Biochemist: The target is the quinol monooxygenase YgiN from Actinomycetes.

Target sequence: MTDGPSSEVLRVVATIPITAEGVAAAGAALAALAAASERDEEGCVGYEVFESTSAPGTFVTIEAWRSVDDMNAHMSTPHVAEAFGVLGPLLAGELGLHTLKPLA

Starting nanobody: EVQLVESGGGLVQPGGSLRLSCAASGRLFGFLSLAWYRQAPGKGRELVAGINIGLGTGYADSVKGRFTISRDNAKNTLYLQMNSLRPEDTAVYYCAASRKYSPDLLKLPESQFDYWGQGTLVTVSS

Modelled complex:
Amino acid sequence: MTDGPSSEVLRVVATIPITAEGVAAAGAALAALAAASERDEEGCVGYEVFESTSAPGTFVTIEAWRSVDDMNAHMSTPHVAEAFGVLGPLLAGELGLHTLKPLA
Amino acid sequence: EVQLVESGGGLVQPGGSLRLSCAASGRLFGFLSLAWYRQAPGKGRELVAGINIGLGTGYADSVKGRFTISRDNAKNTLYLQMNSLRPEDTAVYYCAASRKYSPDLLKLPESQFDYWGQGTLVTVSS
């Protein structure tokens, strides 16, 4: 573990359980969110979206941000608001958000 | 841990406007659901407005059309713009935050808000 610029990257994981009926719409919304984040935000180091194979209907984001400030700014963008507008009504359970500290 | 500090309260005439600010400490502001509550003398605390992490907003019926909640995640600050103020709006206003997401913060119980400011007094009087 180092204190250099790469150690300052904020890593985020979200878990997003979606109703069976909402899977197609949620997948599309998350793909659009990932694309907009990487295209429009200088602070976005990476934004990947997955559907869990072990819990079908649960989507997972794996994100990297250059700083906490960039991640906070991300939460104010129109593309995040648009994604939450689609995802909120489709949730089948509690949305999980985790910021990560590297251990190795 | 999150600390919240309200400012901007004061004495204002009926029909006037006031803007409240809530400065937050901590590094996870963008992941917080945020709300303004108020408590008038002799009454229980009531939700005024909420804004979630997806920027969805909700308002108590008594303030709809007059109050606007907003957030600036770059400045770790929550705002309440209060227009067309009435004597009934006299209260201590509290900033509150929750780690829980709800698409409709009007349905998130007060008990789910873990972080609270000390309050700022708004008095609407001639």

Structural biologist: Every structure and outcome here is computed, not measured, with each effect drawn from comparing predicted complexes.

Biochemist: The first step changes the binder's phenylalanine 31 to isoleucine in CDR1 and tyrosine 101 to phenylalanine in CDR3. What happens?

Structural biologist: Phe31 starts against the target's Val12, Met71, Met75, Leu97 and Thr99, and Tyr101 against its Phe84 and Leu91. Predicted affinity increases, making this the working design. Ile31 keeps only target Leu97, while Phe101 adds Leu95 and binder Leu28 gains Val68. Neither mutation can be credited alone.

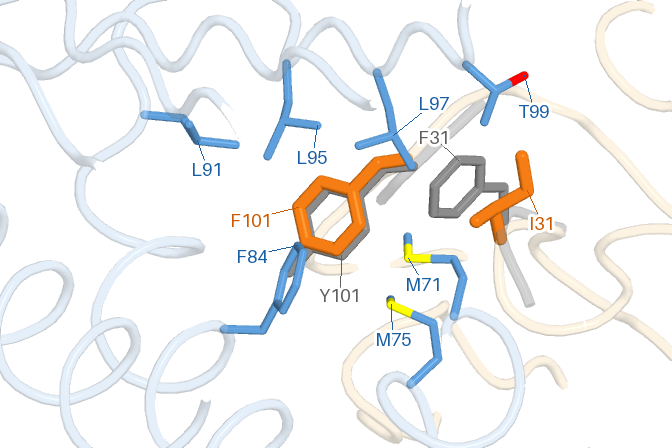
Phenylalanine 31 to isoleucine and tyrosine 101 to phenylalanine, with old side chains gray, new ones orange, and target residues, including Met71, Phe84 and Leu97, blue. These views use one predicted model apiece and draw its polar contacts as dashes; the text goes by what most predictions agree on, which may be fewer bonds.

Biochemist: What about glycine 30 to valine in CDR1?

Structural biologist: The glycine's backbone hydrogen-bonds to target Asn72. The modelled interaction gets much weaker, so glycine stays. The nanobody docks differently, with Val30 against the target's Phe84, Leu91 and Leu95. A branched side chain may not fit beside Asn72.

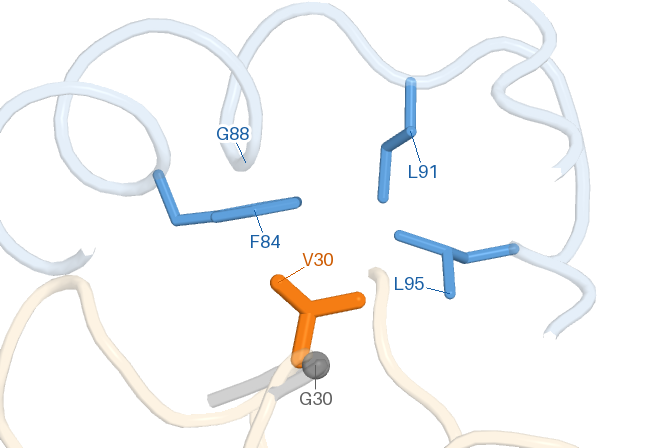
Glycine 30 to valine near target Phe84, Leu91 and Leu95, with the old binder laid onto the new pose.

Biochemist: And phenylalanine 29 to leucine and glycine 30 to phenylalanine, plus glycine 54 to valine and leucine 55 to arginine in CDR2?

Structural biologist: The first two form backbone hydrogen bonds to target Asn72. Gly54 grazes the target's Ala81 and Phe84, and Leu55 rests on Ala81. Predicted affinity decreases sharply, and all four are dropped. No reliable pose emerges, leaving the cause unclear.

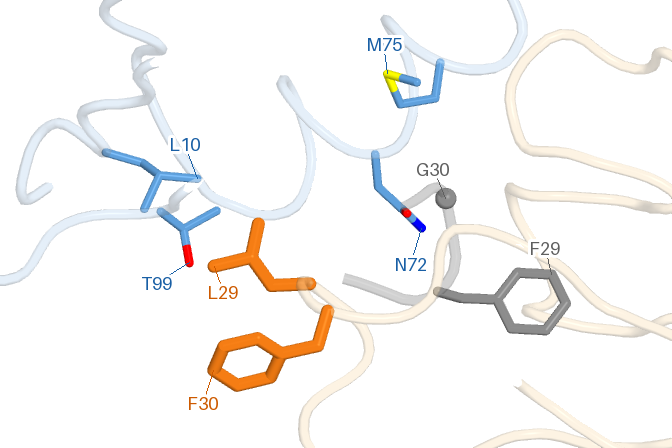
Phenylalanine 29 to leucine and glycine 30 to phenylalanine, overlaid on the earlier pose near target Asn72 and Met75.

Biochemist: How does isoleucine 31 to leucine fare?

Structural biologist: Ile31 touches only target Leu97. This mutation is expected to help and joins the working design. Leu31 lies against the target's Met71 and Met75, although binder Leu28 loses Met71. Branching farther from the backbone probably suits these flexible, nonpolar helix residues.

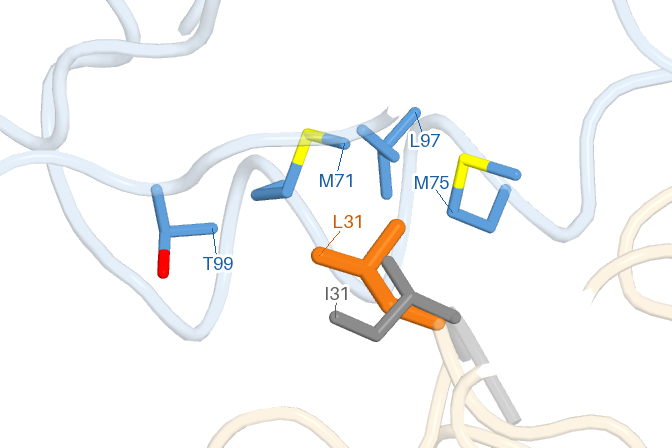
Isoleucine 31 to leucine beside target Met71, Met75 and Leu97.

Biochemist: And phenylalanine 29 to leucine alone?

Structural biologist: Phe29 now only brushes target Asn72. Predicted affinity is far lower, so phenylalanine stays. The variant cannot be placed confidently. Contacts don't explain this, though the ring might support the shape of CDR1.

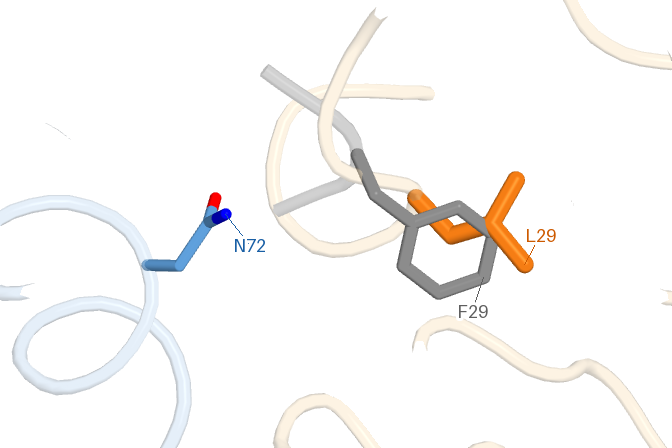
Phenylalanine 29 to leucine, overlaid on the earlier pose near target Asn72.

Biochemist: What of arginine 27 to tyrosine in CDR1 with lysine 100 to alanine in CDR3?

Structural biologist: Arg27 forms a salt bridge with target Glu8, touches Val68 and has a backbone hydrogen bond to Asn72. Lys100 pairs with target Glu94. The step is expected to hurt badly and is discarded. The pose is uncertain; losing both charge pairs is a plausible cause.

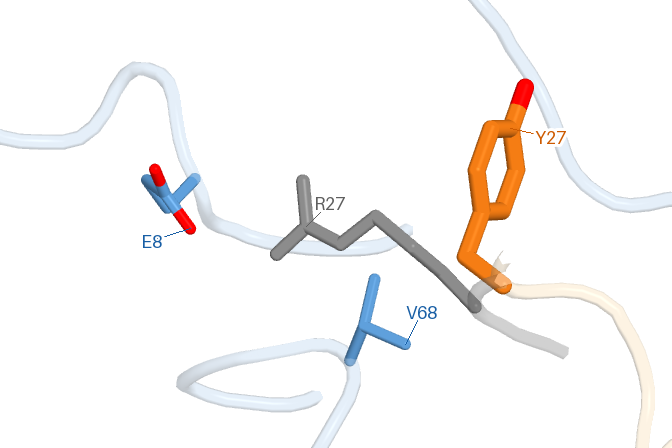
Arginine 27 to tyrosine, overlaid on the earlier pose near target Glu8 and Val68.

Biochemist: Isoleucine 53 to leucine, in CDR2?

Structural biologist: Ile53 sits against the target's Met75 and Phe84. Predicted affinity is essentially unchanged, and isoleucine remains. Leucine keeps both partners, while binder Phe101 picks up target Gly88. This nonpolar patch apparently accepts either shape.

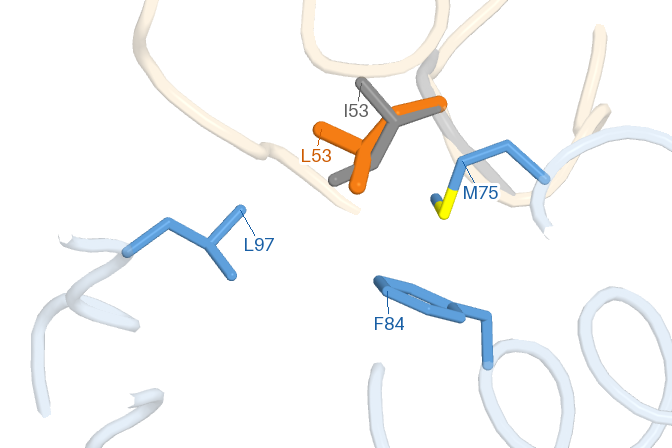
Isoleucine 53 to leucine beside target Met75 and Phe84.

Biochemist: What does phenylalanine 101 to isoleucine do?

Structural biologist: The ring covers the target's Phe84, Leu91 and Leu95. The modelled interaction gets weaker, so the mutation is dropped. Ile101 trades Leu91 for Leu97, while binder Asn52 reaches target Phe84 and binder Asn73 gains a backbone hydrogen bond to target Asn72. Those additions probably cannot replace a broad aromatic face.

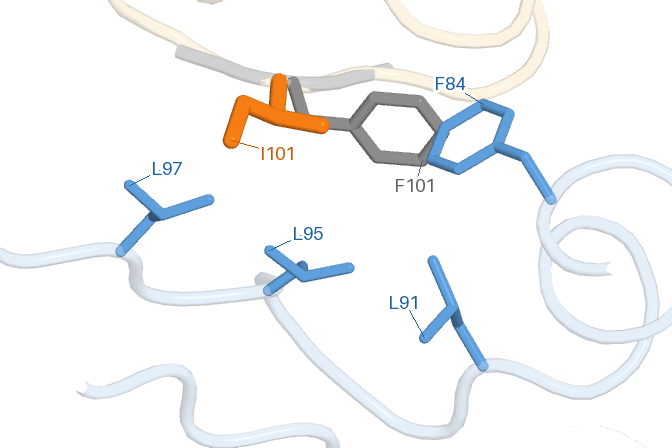
Phenylalanine 101 to isoleucine among target Phe84, Leu91, Leu95 and Leu97.

Biochemist: Next come arginine 27 to threonine, leucine 28 to phenylalanine, glycine 30 to serine and phenylalanine 101 to tyrosine. What follows?

Structural biologist: Beforehand, Arg27 contacts the target's Glu8, Val68 and Asn72, Leu28 its Thr99, Gly30 its Asn72, and Phe101 its Phe84, Leu91 and Leu95. Predicted affinity is higher, and all four enter the working design.

Phe28 spans the target's Leu10, Val68, Met71 and Thr99. Ser30 hydrogen-bonds to target Asn72 and nestles against it and Met75. Tyr101 keeps the same partners, and Thr27 has no lasting contact. The wider nonpolar coverage and small polar side chain may outweigh the lost salt bridge, but no mutation is isolated.

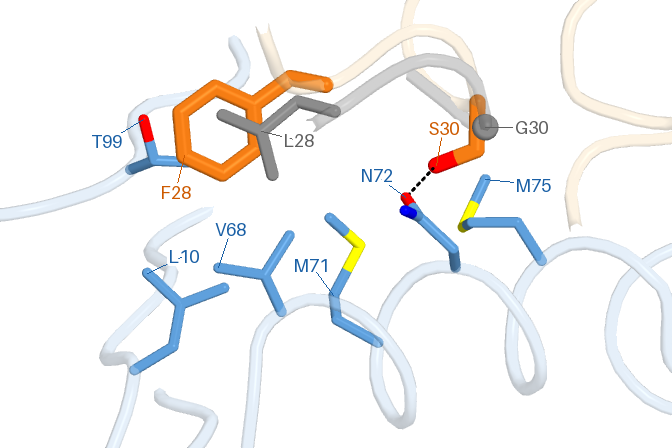
Leucine 28 to phenylalanine and glycine 30 to serine beside target Leu10, Val68, Met71 and Asn72.

Biochemist: Then serine 30 to arginine?

Structural biologist: Ser30 holds that hydrogen bond to target Asn72 and touches Met75. Predicted affinity decreases greatly, so serine stays. No dependable pose results. Arginine is probably too long for this spot against the helix.

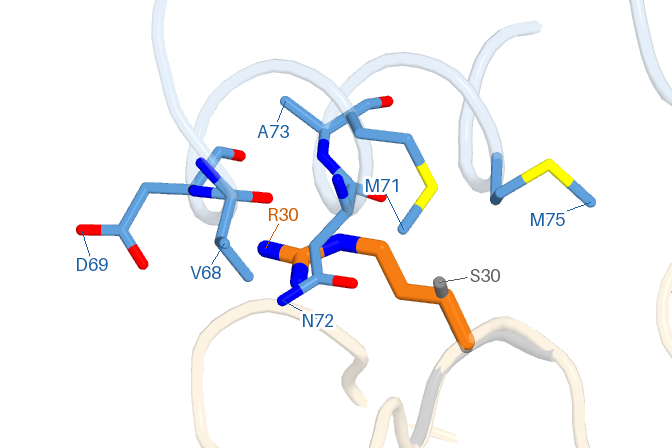
Serine 30 to arginine, overlaid on the earlier pose near target Asn72 and Met75.

Biochemist: How about serine 30 to aspartate, leucine 31 to phenylalanine, isoleucine 53 to glutamate and glycine 54 to arginine?

Structural biologist: Ser30 meets the target's Asn72 and Met75, Leu31 its Met71 and Met75, and Ile53 its Met75 and Phe84, while Gly54 skims its Ala81 and Phe84. The modelled interaction gets far weaker, and the set is rejected. The docking is unresolved, but placing charges against a largely nonpolar surface is likely costly.

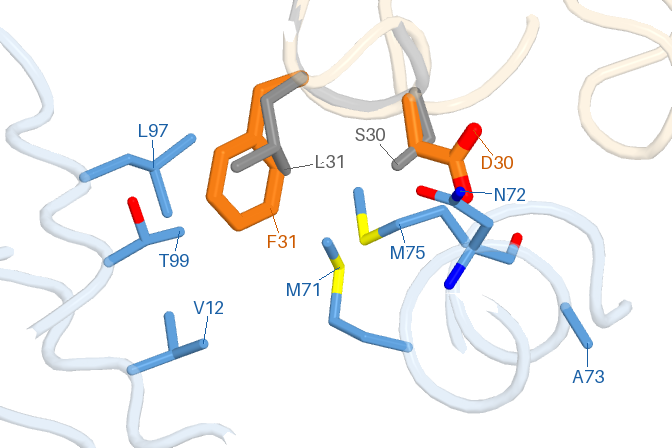
Leucine 31 to phenylalanine and serine 30 to aspartate, overlaid on the earlier pose near target Met71, Asn72 and Met75.

Biochemist: And glycine 54 to tryptophan?

Structural biologist: Gly54 makes only glancing contact with the target's Ala81 and Phe84. The mutation is expected to hurt and is left out. Trp54 reaches target Phe84 and Leu95, and binder Tyr101 gains Leu97. However, the binder's Ile53 and Tyr101 lose Phe84, and its Lys100 no longer packs against Glu94. The bulky ring seems to displace its neighbours.

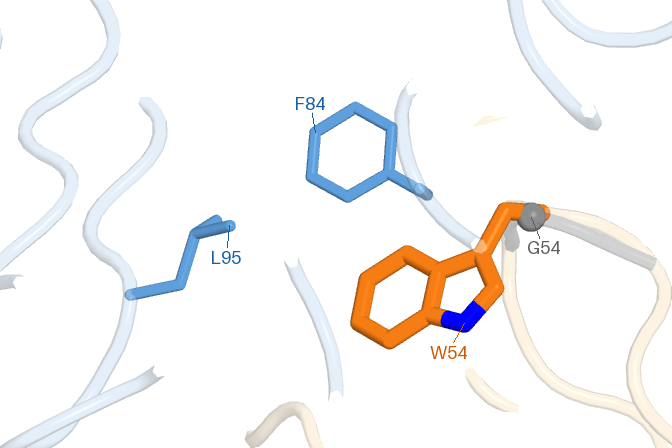
Glycine 54 to tryptophan beside target Phe84 and Leu95.

Biochemist: What happens with phenylalanine 28 to tyrosine, serine 30 to threonine, leucine 55 to serine and tyrosine 101 to phenylalanine?

Structural biologist: Phe28 covers the target's Leu10 patch, Ser30 its Asn72 and Met75, and Tyr101 its Phe84 patch; Leu55 hardly reaches its Met75 and Ala81. Predicted affinity is much lower, and none is kept. Without a trustworthy pose, a buried hydroxyl at 28 or branching at 30 are only guesses at the cause.

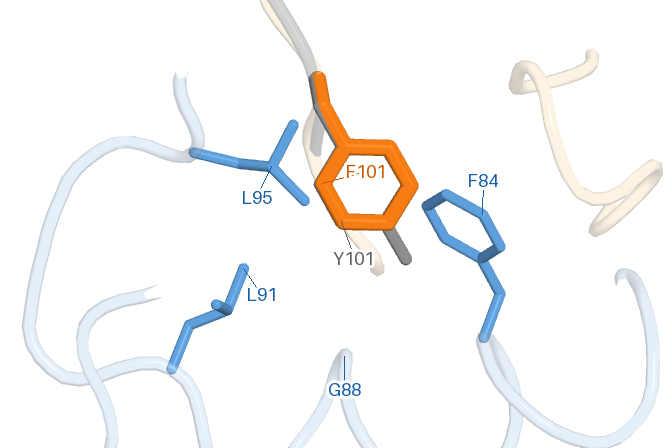
Tyrosine 101 to phenylalanine, overlaid on the earlier pose near target Phe84, Leu91 and Leu95.

Biochemist: Phenylalanine 28 to leucine with serine 30 to aspartate?

Structural biologist: Phe28 lies on the target's Leu10, Val68, Met71 and Thr99, and Ser30 bonds to its Asn72. The pair is expected to hurt severely, so the working design stands. No clear placement emerges. Reduced nonpolar coverage, a partly buried charge or both could be responsible.

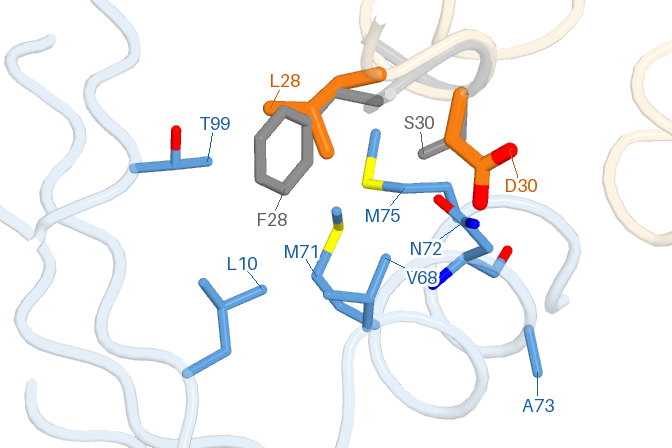
Phenylalanine 28 to leucine and serine 30 to aspartate, overlaid on the earlier pose near target Leu10, Val68 and Asn72.

Biochemist: What about serine 30 to lysine?

Structural biologist: Again, serine sits against the target's Asn72 and Met75. Predicted affinity decreases steeply, and serine is retained. As with arginine, the pose is unsettled, suggesting that a long, charged side chain fits poorly here.

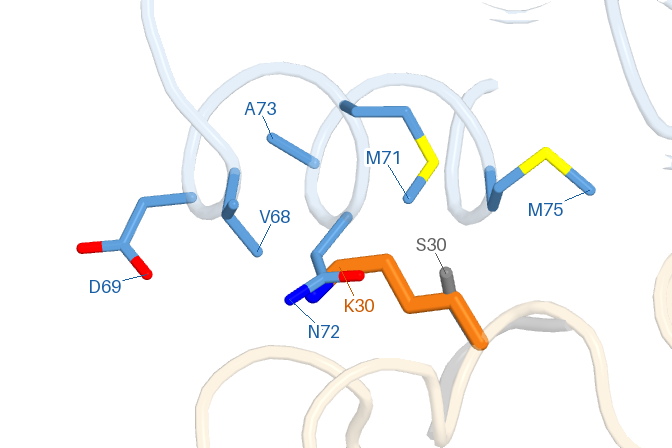
Serine 30 to lysine, overlaid on the earlier pose near target Asn72 and Met75.

Biochemist: And phenylalanine 28 to asparagine with leucine 31 to methionine?

Structural biologist: Phe28 contacts the target's Leu10, Val68, Met71 and Thr99, and Leu31 its Met71 and Met75. The modelled interaction gets much weaker, so neither is adopted. Asn28 merely grazes target Thr99, while Met31 reaches Val12, Met71, Leu97 and Thr99. Methionine's reach may not make up for the missing ring, though the two effects cannot be separated.

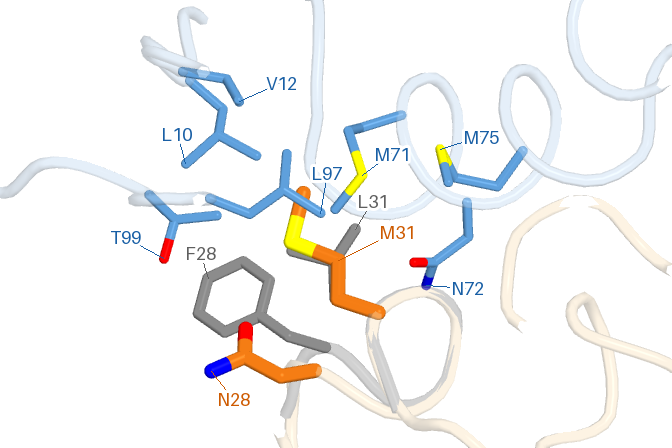
Leucine 31 to methionine and phenylalanine 28 to asparagine near target Leu10, Val12, Met71 and Thr99.

Biochemist: Which design comes out best overall?

Structural biologist: The one from the ninth step, with far higher predicted affinity than the start and a confidently modelled interface. Its net mutations, all in CDR1, are arginine 27 to threonine, leucine 28 to phenylalanine, glycine 30 to serine and phenylalanine 31 to leucine.

Final sequence: EVQLVESGGGLVQPGGSLRLSCAASGTFFSLLSLAWYRQAPGKGRELVAGINIGLGTGYADSVKGRFTISRDNAKNTLYLQMNSLRPEDTAVYYCAASRKYSPDLLKLPESQFDYWGQGTLVTVSS

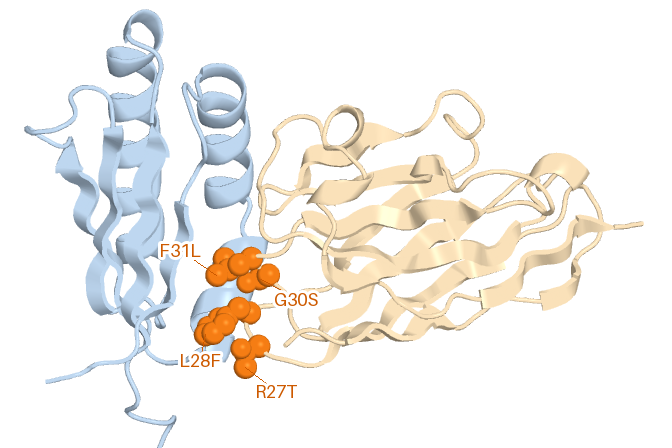
The final complex, with the target pale blue, the binder pale orange and side chains that differ from the start as orange spheres.

Biochemist: So what does this target want from a binder?

Structural biologist: The predictions favor well-fitted nonpolar side chains: phenylalanine at 28 over the target's Leu10, Val68, Met71 and Thr99; leucine at 31 against its Met71 and Met75; isoleucine or leucine at 53 on its Met75 and Phe84; and an aromatic ring at 101 across its Phe84, Leu91 and Leu95. Position 30 appears to need a small residue, such as serine, that hydrogen-bonds to target Asn72.

The favored design also pairs Lys100 with target Glu94, framework Asn73 with target Ser76 and Pro103 with target Gly88, though none is tested alone. The predictions argue against bulky, branched or charged residues at 30, tryptophan at 54, and exchanging the binder's Phe29 for leucine, however little that ring touches the target.